Side-chain substitutions in a nanobody against a NifU domain protein

Target, the NIF system FeS cluster assembly NifU C-terminal domain-containing protein from Armatimonadota: MLDEVRDAMVEVQAYARSHGGRIELIGVDEKGNVSVRFRGTCRGCPLSEITLRNGIEQRLREWVPGVRSVIRRD

Starting nanobody: DVQLVESGGGVVQPGGSLRLSCVASGYDLSKASVGWYRQAPGKEREKVAHISTVGGTYYADSAKGRFTISRDESKNTVYLQMNSLRPEDTAAYYCRAYDFFTGASYWGQGTLVTVSS

Predicted structure:
């Protein structure tokens, strides 16, 4: 699962960049929860972070088997 | 109009090989992550392999070491080479293109693979 999420991060970063942000992958637990940290101009913009997190979660759940959620970490 | 067409399915004996093709029209596959899925009778559809826009690959445990996914961008085509086929590989195989930017999925109609002695 972690390797598949890392591979998908290439497309996720392109998606995030189109929304003015950058994402750091912190980890993936065995239950499919993906922890990320927001960087760049989207950090500190709560509505932009919520919208970006939701879009990333939708894409990862759709594409990577076993992903359940995306969790923002500080 | 976007259309994905799979081909290359058929009947083979255990240990045999098949090469599936997925050709797109109306969409540039180099812009999508492309996956092969299969569904056996009475089972849920499962991802077998995928190839990302930058060439990264994924294989399900059941396919590792036996199946290879590849692209030919000049032909707008993605392949699945299936070697050392087993009866449990019998299924309808579907091609999917997933556009991470738009969130859109495009599916083919499927090609049937039967592995039996």
């Amino acid at each position: 699962m972690l390797d598949e999420v890392r591979d998908a991060m290439v497309e996720v970063q392109a998606y995030a960049r189109s929304h003015g942000g950058r994402i750091e992958l912190i980890g993936v637990d065995e239950k499919g929860n993906v922890s990320v940290r927001f960087r760049g101009t989207c950090r500190g913009c709560p509505l932009s972070e919520i919208t970006l997190r939701n879009g990333i979660e939708q894409r990862l759940r759709e594409w990577v088997p076993g992903v359940r959620s995306v969790i923002r970490r500080d | 109009d976007v259309q994905l067409v799979e081909s290359g399915g058929g009947v083979v004996q255990p240990g045999g090989s098949l090469r599936l093709s997925c050709v797109a029209s109306g969409y540039d596959l180099s812009k999508a992550s492309v996956g092969w899925y299969r569904q056996a009778p009475g089972k849920e559809r499962e991802k077998v392999a995928h190839i990302s826009t930058v060439g990264g690959t994924y294989y399900a445990d059941s396919a590792k070491g036996r199946f290879t996914i590849s692209r030919d961008e000049s032909k707008n085509t993605v392949y699945l080479q299936m070697n050392s086929l087993r009866p449990e590989d019998t299924a309808a195989y579907y091609c999917r293109a997933y556009d991470f930017f738009t969130g859109a999925s495009y599916w083919g109609q499927g090609t049937l693979v039967t592995v039996s002695s």

The site was largely helical, formed by target residues from Glu4 to Ser18 and from Gln58 to Pro65. The nanobody met it with all three CDR loops and framework residue Lys47. Numbering is sequential along each chain and follows no antibody scheme. All structures and outcomes were computed by a predictive model that scored the interface, and none was confirmed by experiment. Each mutant was made from, and compared with, the best sequence so far, called the working design.

The first mutant, V34T+S52N, changed Val34 in CDR1, which grazed target Trp63, and Ser52 in CDR2, which grazed target Asp7 and Glu11. The pair was computed to be favorable and became the working design. Thr34 remained marginal, whereas Asn52 lay against target Asp7 and hydrogen bonded to its side chain and backbone. Binder Lys47 gained a salt bridge to target Glu4, His50 moved its hydrogen bond from target Trp63 to Asp7, and Tyr58 left target Pro65. The longer reach of the amide may have helped, although neither substitution was tested alone.

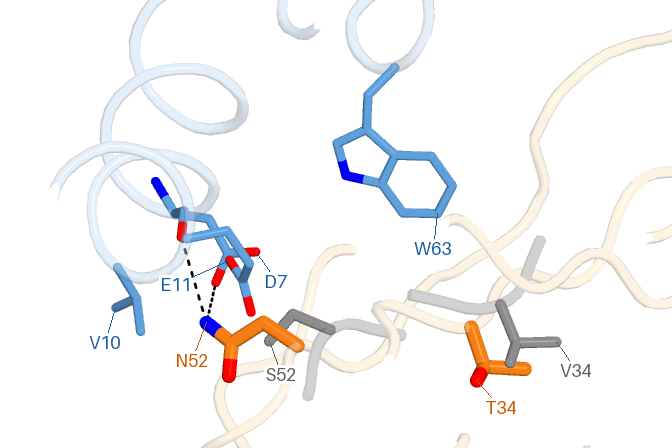
S52N and V34T near target Asp7, Val10, Glu11 and Trp63, with old side chains in gray, new ones in orange and target residues in blue. Throughout, dashed lines are the polar contacts of just the one model drawn; some don't hold up in repeat predictions, and the text doesn't count them.

Y58V replaced a CDR2 tyrosine that rested on target Glu4. It was predicted to strengthen binding and was carried forward. Val58 touched both Glu4 and Asp7 of the target, although binder Asn52 lost its bond to the Asp7 backbone. A compact, branched side chain probably fitted against this helix better than a ring.

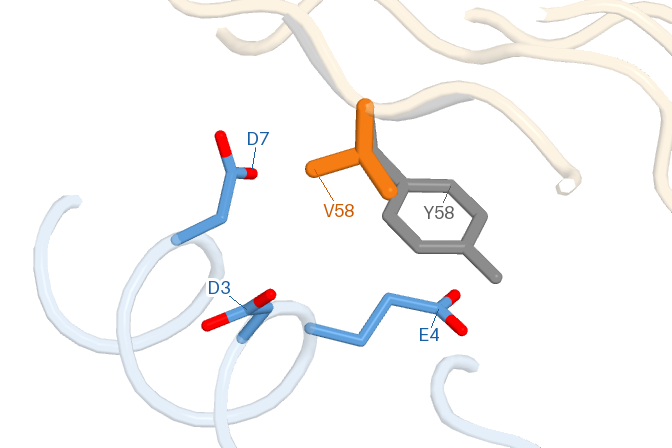
Y58V beside target Asp3, Glu4 and Asp7.

In CDR3, Y98F+S105N altered Tyr98, which lay against target Arg59, Glu62 and Trp63, and Ser105, which scarcely reached Glu62. The score was essentially unchanged, and the working design stayed. Phe98 kept the same partners, suggesting that the hydroxyl was dispensable. Asn105 met target Glu62 with a hydrogen bond, while binder Lys47 lost one to the target Trp63 backbone, so gain and loss may have cancelled.

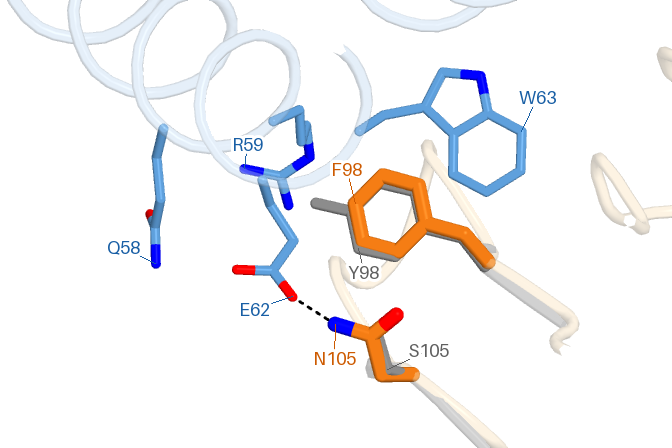
Y98F and S105N with target Gln58, Arg59, Glu62 and Trp63.

S33K+R96F+Y98Q+F100R changed binder residues that all touched target Trp63. Ser33 also hydrogen bonded to target Glu11, Arg96 formed a salt bridge with target Glu62, and both rings lay on target Arg59. The mutant was far inferior by the score, and no reliable complex could be modelled. Losing the salt bridge and both original rings plausibly dismantled the packing around the tryptophan.

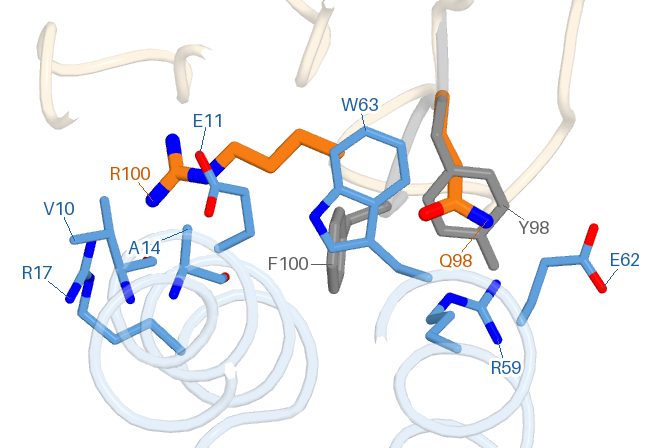
F100R and Y98Q, laid onto the earlier design's pose, near target Glu11, Ala14, Arg59, Glu62 and Trp63.

Next came S33A+Y98F+F101I+G103Y. Binder Ser33 contacted target Glu11 and Trp63, and Tyr98 covered target Arg59, Glu62 and Trp63. Phe101 touched target Ala14 and Ser18, while Gly103 only brushed Arg59. This combination was superior by the score and became the working design. Ala33 gave up the hydrogen bond to Glu11 but packed against it and Trp63, and Phe98 kept the tyrosine's contacts. Ile101 settled on target Ala14 and Tyr15, retaining a backbone bond to Arg59, and Tyr103 spread across target Gln58, Arg59 and Glu62. Binder Asn52 also regained its bond to the target Asp7 backbone. The surface added by Tyr103 is an attractive explanation, but its contribution was not isolated.

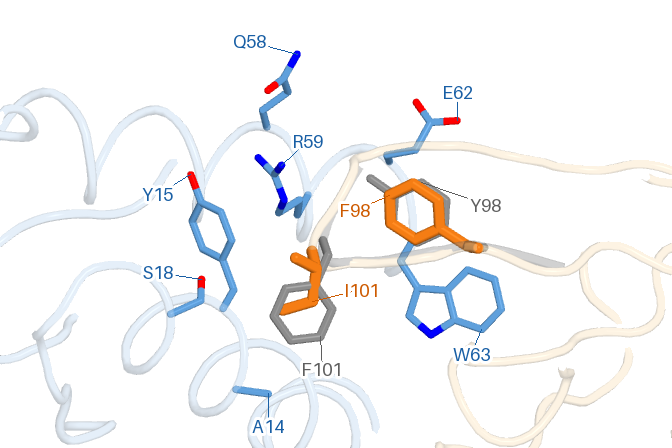
F101I and Y98F among target Ala14, Tyr15, Ser18, Arg59, Glu62 and Trp63.

A33M+N52K+G56S+F100V involved binder Ala33, on target Glu11 and Trp63; Asn52 and Gly56, respectively bonded to and barely reaching target Asp7; and Phe100, which spanned target Glu11, Val12, Arg59 and Trp63. It was computed to be strongly unfavorable. The nanobody had no dependable placement, perhaps because valine could not bridge the two helices or lysine could not reproduce the amide's bonds.

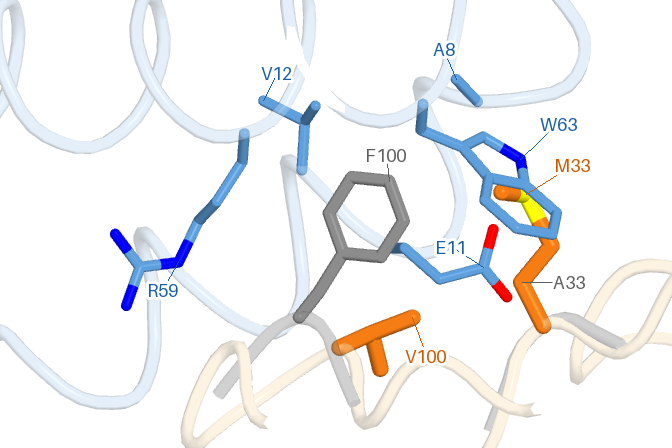
F100V and A33M, superimposed on the earlier pose, with target Ala8, Glu11, Val12, Arg59 and Trp63.

In A33Y+H50N+T53R+F98E, the binder gave up Ala33, His50 and Phe98, all neighbors of target Trp63, and Thr53, which hydrogen bonded to target Glu11. His50 had also bonded to target Asp7. Binding was predicted to weaken greatly, and the new contacts could not be assigned. Tyr33 may have been too bulky, and Glu98 would have placed a negative charge beside target Glu62.

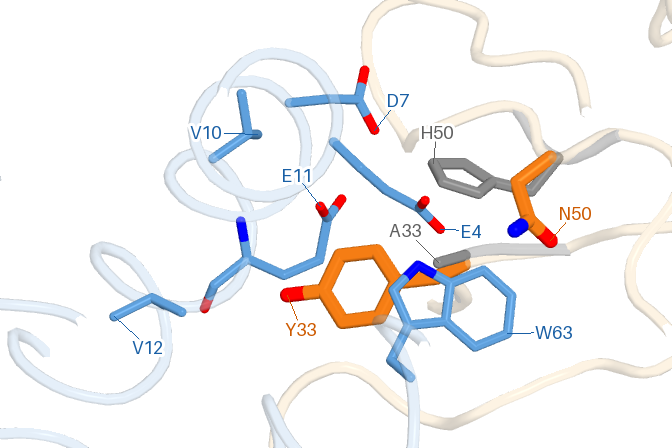
A33Y and H50N, placed on the earlier pose, near target Glu4, Asp7, Glu11 and Trp63.

R96N+F98W exchanged the binder arginine paired with target Glu62 and the ring lying on target Arg59, Glu62 and Trp63. By the score it was far inferior, with no trustworthy pose. Asparagine is too short and uncharged to replace the salt bridge, and the larger indole may not have fitted; either could have been responsible.

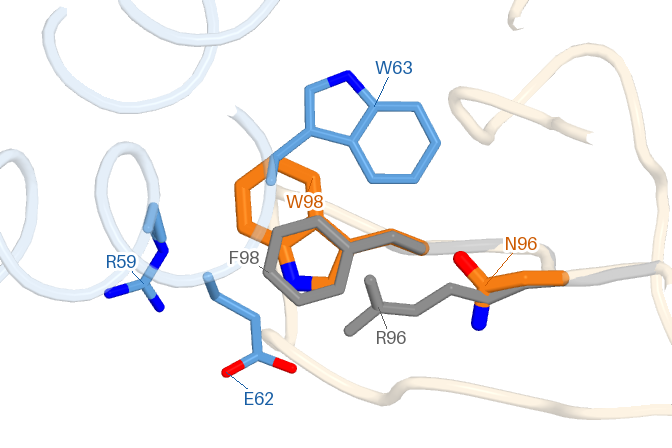
F98W and R96N, laid onto the earlier pose, beside target Arg59, Glu62 and Trp63.

H50Y+F100V changed binder His50, which contacted target Glu4, Asp7 and Trp63, together with Phe100, which bridged the target helices. The computed effect was severely unfavorable, and the binding geometry was uncertain. Valine probably left a gap between the helices, though tyrosine could also have crowded the histidine's site.

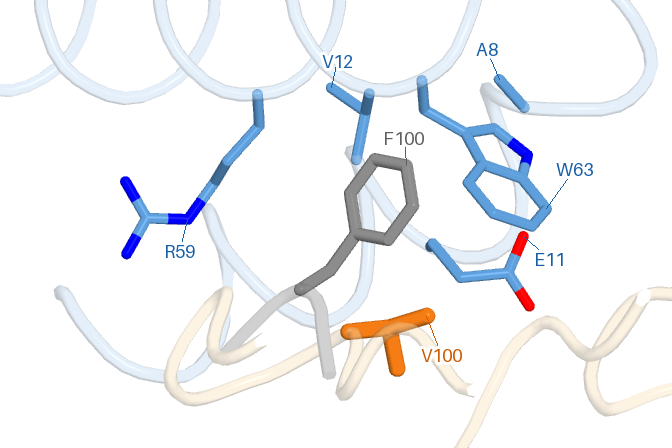
F100V, overlaid on the earlier pose, with target Ala8, Glu11, Val12, Arg59 and Trp63.

G56E+F98L altered binder Gly56, at the edge of target Asp7, and Phe98, on target Arg59, Glu62 and Trp63. A large loss of binding was predicted, and no convincing complex emerged. Glu56 may have been repelled by the aspartate, while leucine lacked the flat face of the ring.

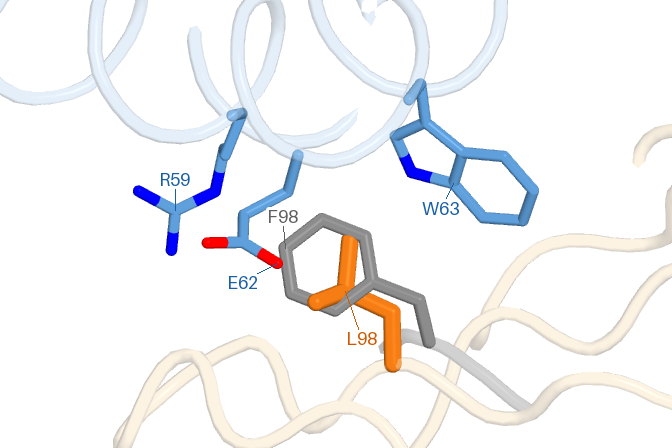
F98L near target Arg59, Glu62 and Trp63.

T34N+G35A+V54A+I101P touched all three loops. Binder Thr34 and Gly35 had grazed target Trp63, Val54 had rested on target Val10, and Ile101 on target Ala14 and Tyr15. The mutant was inferior by the score. Asn34 stayed marginal, Ala35 now met Trp63, Ala54 still reached Val10, and binder Tyr103 gained a hydrogen bond to target Glu62. Pro101 kept the backbone bond to target Arg59 but lost the isoleucine's packing, which may have outweighed the gains.

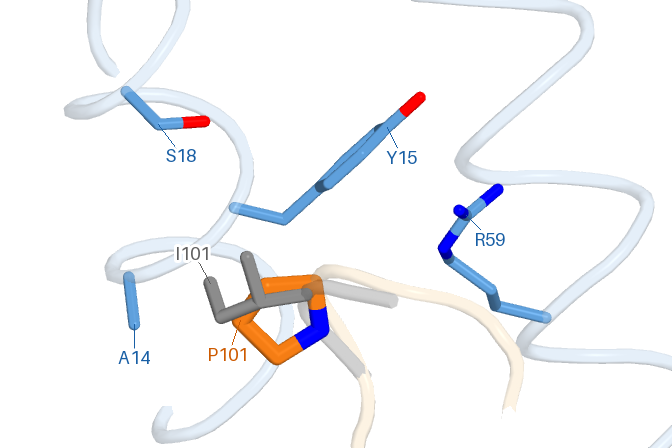
I101P with target Ala14, Tyr15, Ser18 and Arg59.

G35I+T53V+F100S+Y103F replaced binder Gly35 near target Trp63, Thr53 bonded to target Glu11, Phe100 between the helices, and Tyr103 on target Gln58, Arg59 and Glu62. It was computed to be highly unfavorable and could not be positioned with confidence. Serine offers little nonpolar surface and valine lacks threonine's hydroxyl, so several interactions may have failed together.

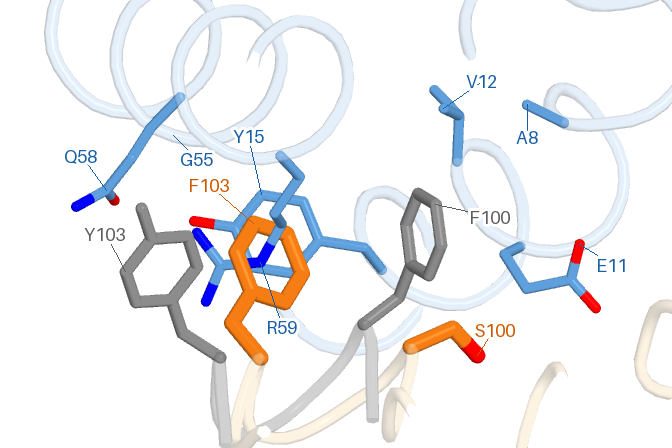
F100S and Y103F, set on the earlier pose, among target Glu11, Val12, Tyr15, Gln58 and Arg59.

G35F+F100S put a ring at binder Gly35, which had hardly touched target Trp63, and removed the ring that spanned target Glu11, Val12, Arg59 and Trp63. Predicted binding weakened sharply, leaving no reliable pose. The added ring apparently could not stand in for the lost one and may itself have clashed.

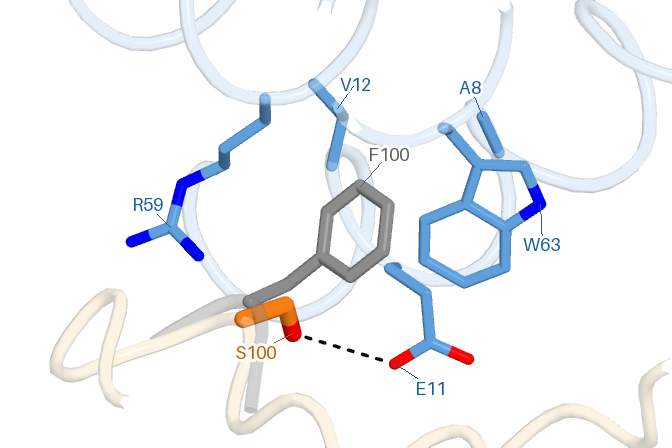
F100S beside target Ala8, Glu11, Val12, Arg59 and Trp63.

In V54H+I101Y+T102K+S105G, binder Val54 had contacted target Val10 and Ile101 target Ala14 and Tyr15, while Thr102 and Ser105 had skirted target Arg59 and Glu62, respectively. The score placed this mutant far below the working design. His54 kept Val10, Lys102 remained peripheral and Gly105 made no steady contact. Tyr101 moved to target Ser18, and binder Ala33, His50 and Asn52 lost contacts along the first helix, although Asn52 now touched target Glu11. These scattered changes suggest a shifted fit that cannot be traced to one substitution.

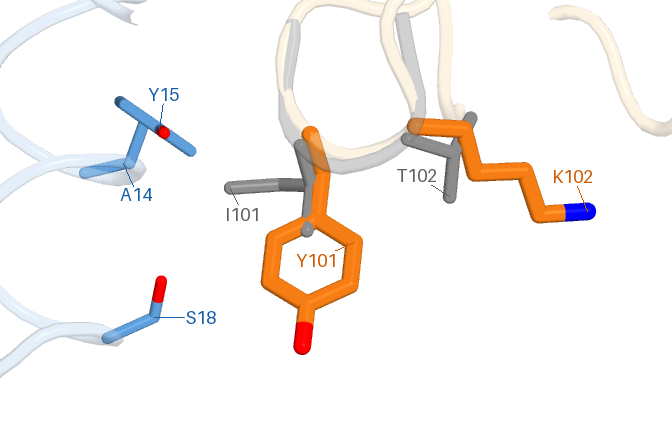
I101Y and T102K near target Ala14, Tyr15 and Ser18.

F98L was then made alone, removing the binder ring from target Arg59, Glu62 and Trp63. It was computed to be strongly unfavorable. Leu98 retained only Trp63. Although binder Tyr103 gained a hydrogen bond to target Glu62, Lys47 and His50 lost their hold on target Glu4, and Asn52 its bond to the target Asp7 backbone. Hydrophobicity alone was evidently insufficient: the flat ring probably covered the long arginine and glutamate side chains and helped seat the whole nanobody.

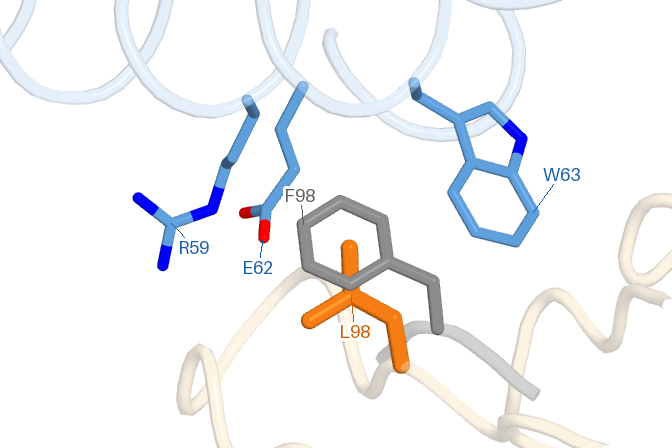
The single substitution F98L with target Arg59, Glu62 and Trp63.

A33L+V58F+T102V+Y103G changed binder Ala33 on target Glu11 and Trp63, Val58 on target Glu4 and Asp7, Thr102 near target Arg59, and Tyr103 across target Gln58, Arg59 and Glu62. The set was predicted to weaken binding. Leu33 kept its partners, but Phe58 lost Asp7 and Gly103 only brushed Arg59. Binder Phe100 left target Trp63 and picked up target Tyr15 and Leu60. New hydrogen bonds, from the binder's Val102 backbone to Arg59 and its Ser105 to Glu62, apparently did not repay the lost packing.

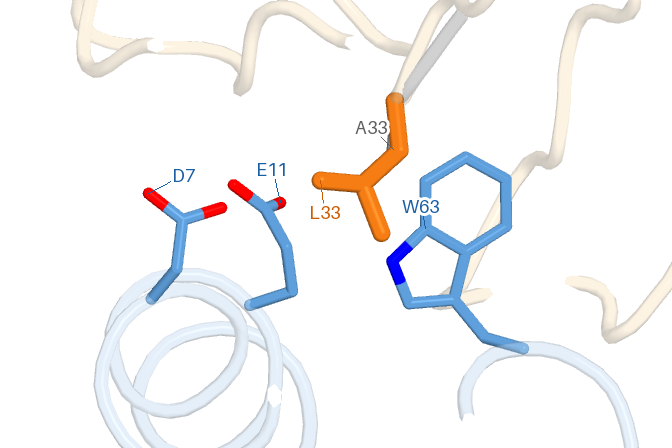
A33L beside target Asp7, Glu11 and Trp63.

V54N+R96S replaced binder Val54, on target Val10, and Arg96, which paired with target Glu62 and lay against Trp63. This mutant was far inferior by the score and gave no credible complex. Loss of the arginine's charge and reach is a likely cause, although a polar residue beside Val10 may have contributed.

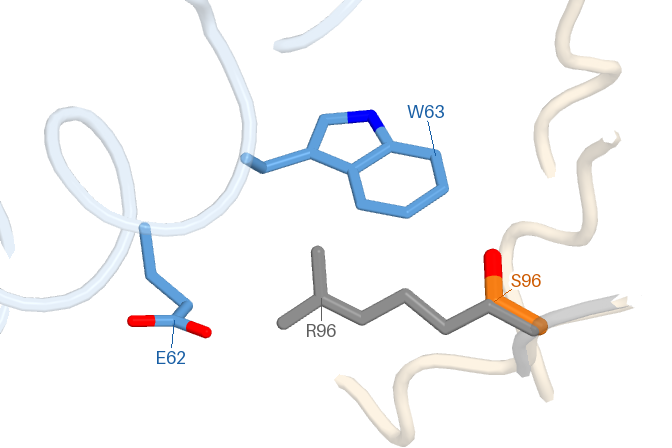
R96S, laid onto the earlier pose, with target Glu62 and Trp63.

The best design overall was therefore the fifth mutant, carrying S33A+V34T+S52N+Y58V+Y98F+F101I+G103Y relative to the start. It was far superior to the starting nanobody by the score, and its interface was predicted with confidence.

Final nanobody: DVQLVESGGGVVQPGGSLRLSCVASGYDLSKAATGWYRQAPGKEREKVAHINTVGGTVYADSAKGRFTISRDESKNTVYLQMNSLRPEDTAAYYCRAFDFITYASYWGQGTLVTVSS

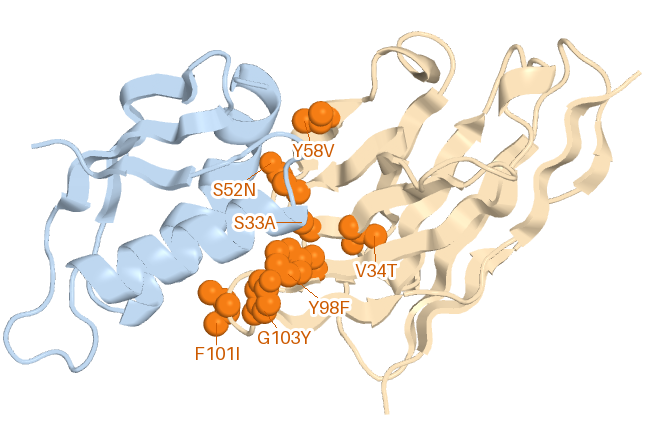
The whole final complex, with the target in pale blue, the binder in pale orange and side chains that differ from the start as orange spheres.

For this target, the predictions favor a binder that surrounds target Trp63 and spans both helices. In CDR3, that means phenylalanine or tyrosine at 98, phenylalanine at 100, and arginine at 96 to pair with target Glu62. The evidence is firmest at 98, where leucine alone was very costly. Every mutant that changed 96 or 100 lost a reliable pose, but each also carried other substitutions. At the rim, the favored design has isoleucine at 101 against target Ala14 and Tyr15, and tyrosine at 103 over target Gln58, Arg59 and Glu62.

Along the acidic first helix, the predictions favor complementary polar groups on the binder: Lys47 for target Glu4, His50 and Asn52 for target Asp7, and Thr53 for target Glu11. Compact side chains at binder positions 33, 54 and 58 complete the fit. The changes to avoid are removal of the central rings or the arginine and, less certainly, bulk at binder positions 33 or 35, proline or tyrosine at 101, and acidic side chains facing the target's own carboxylates.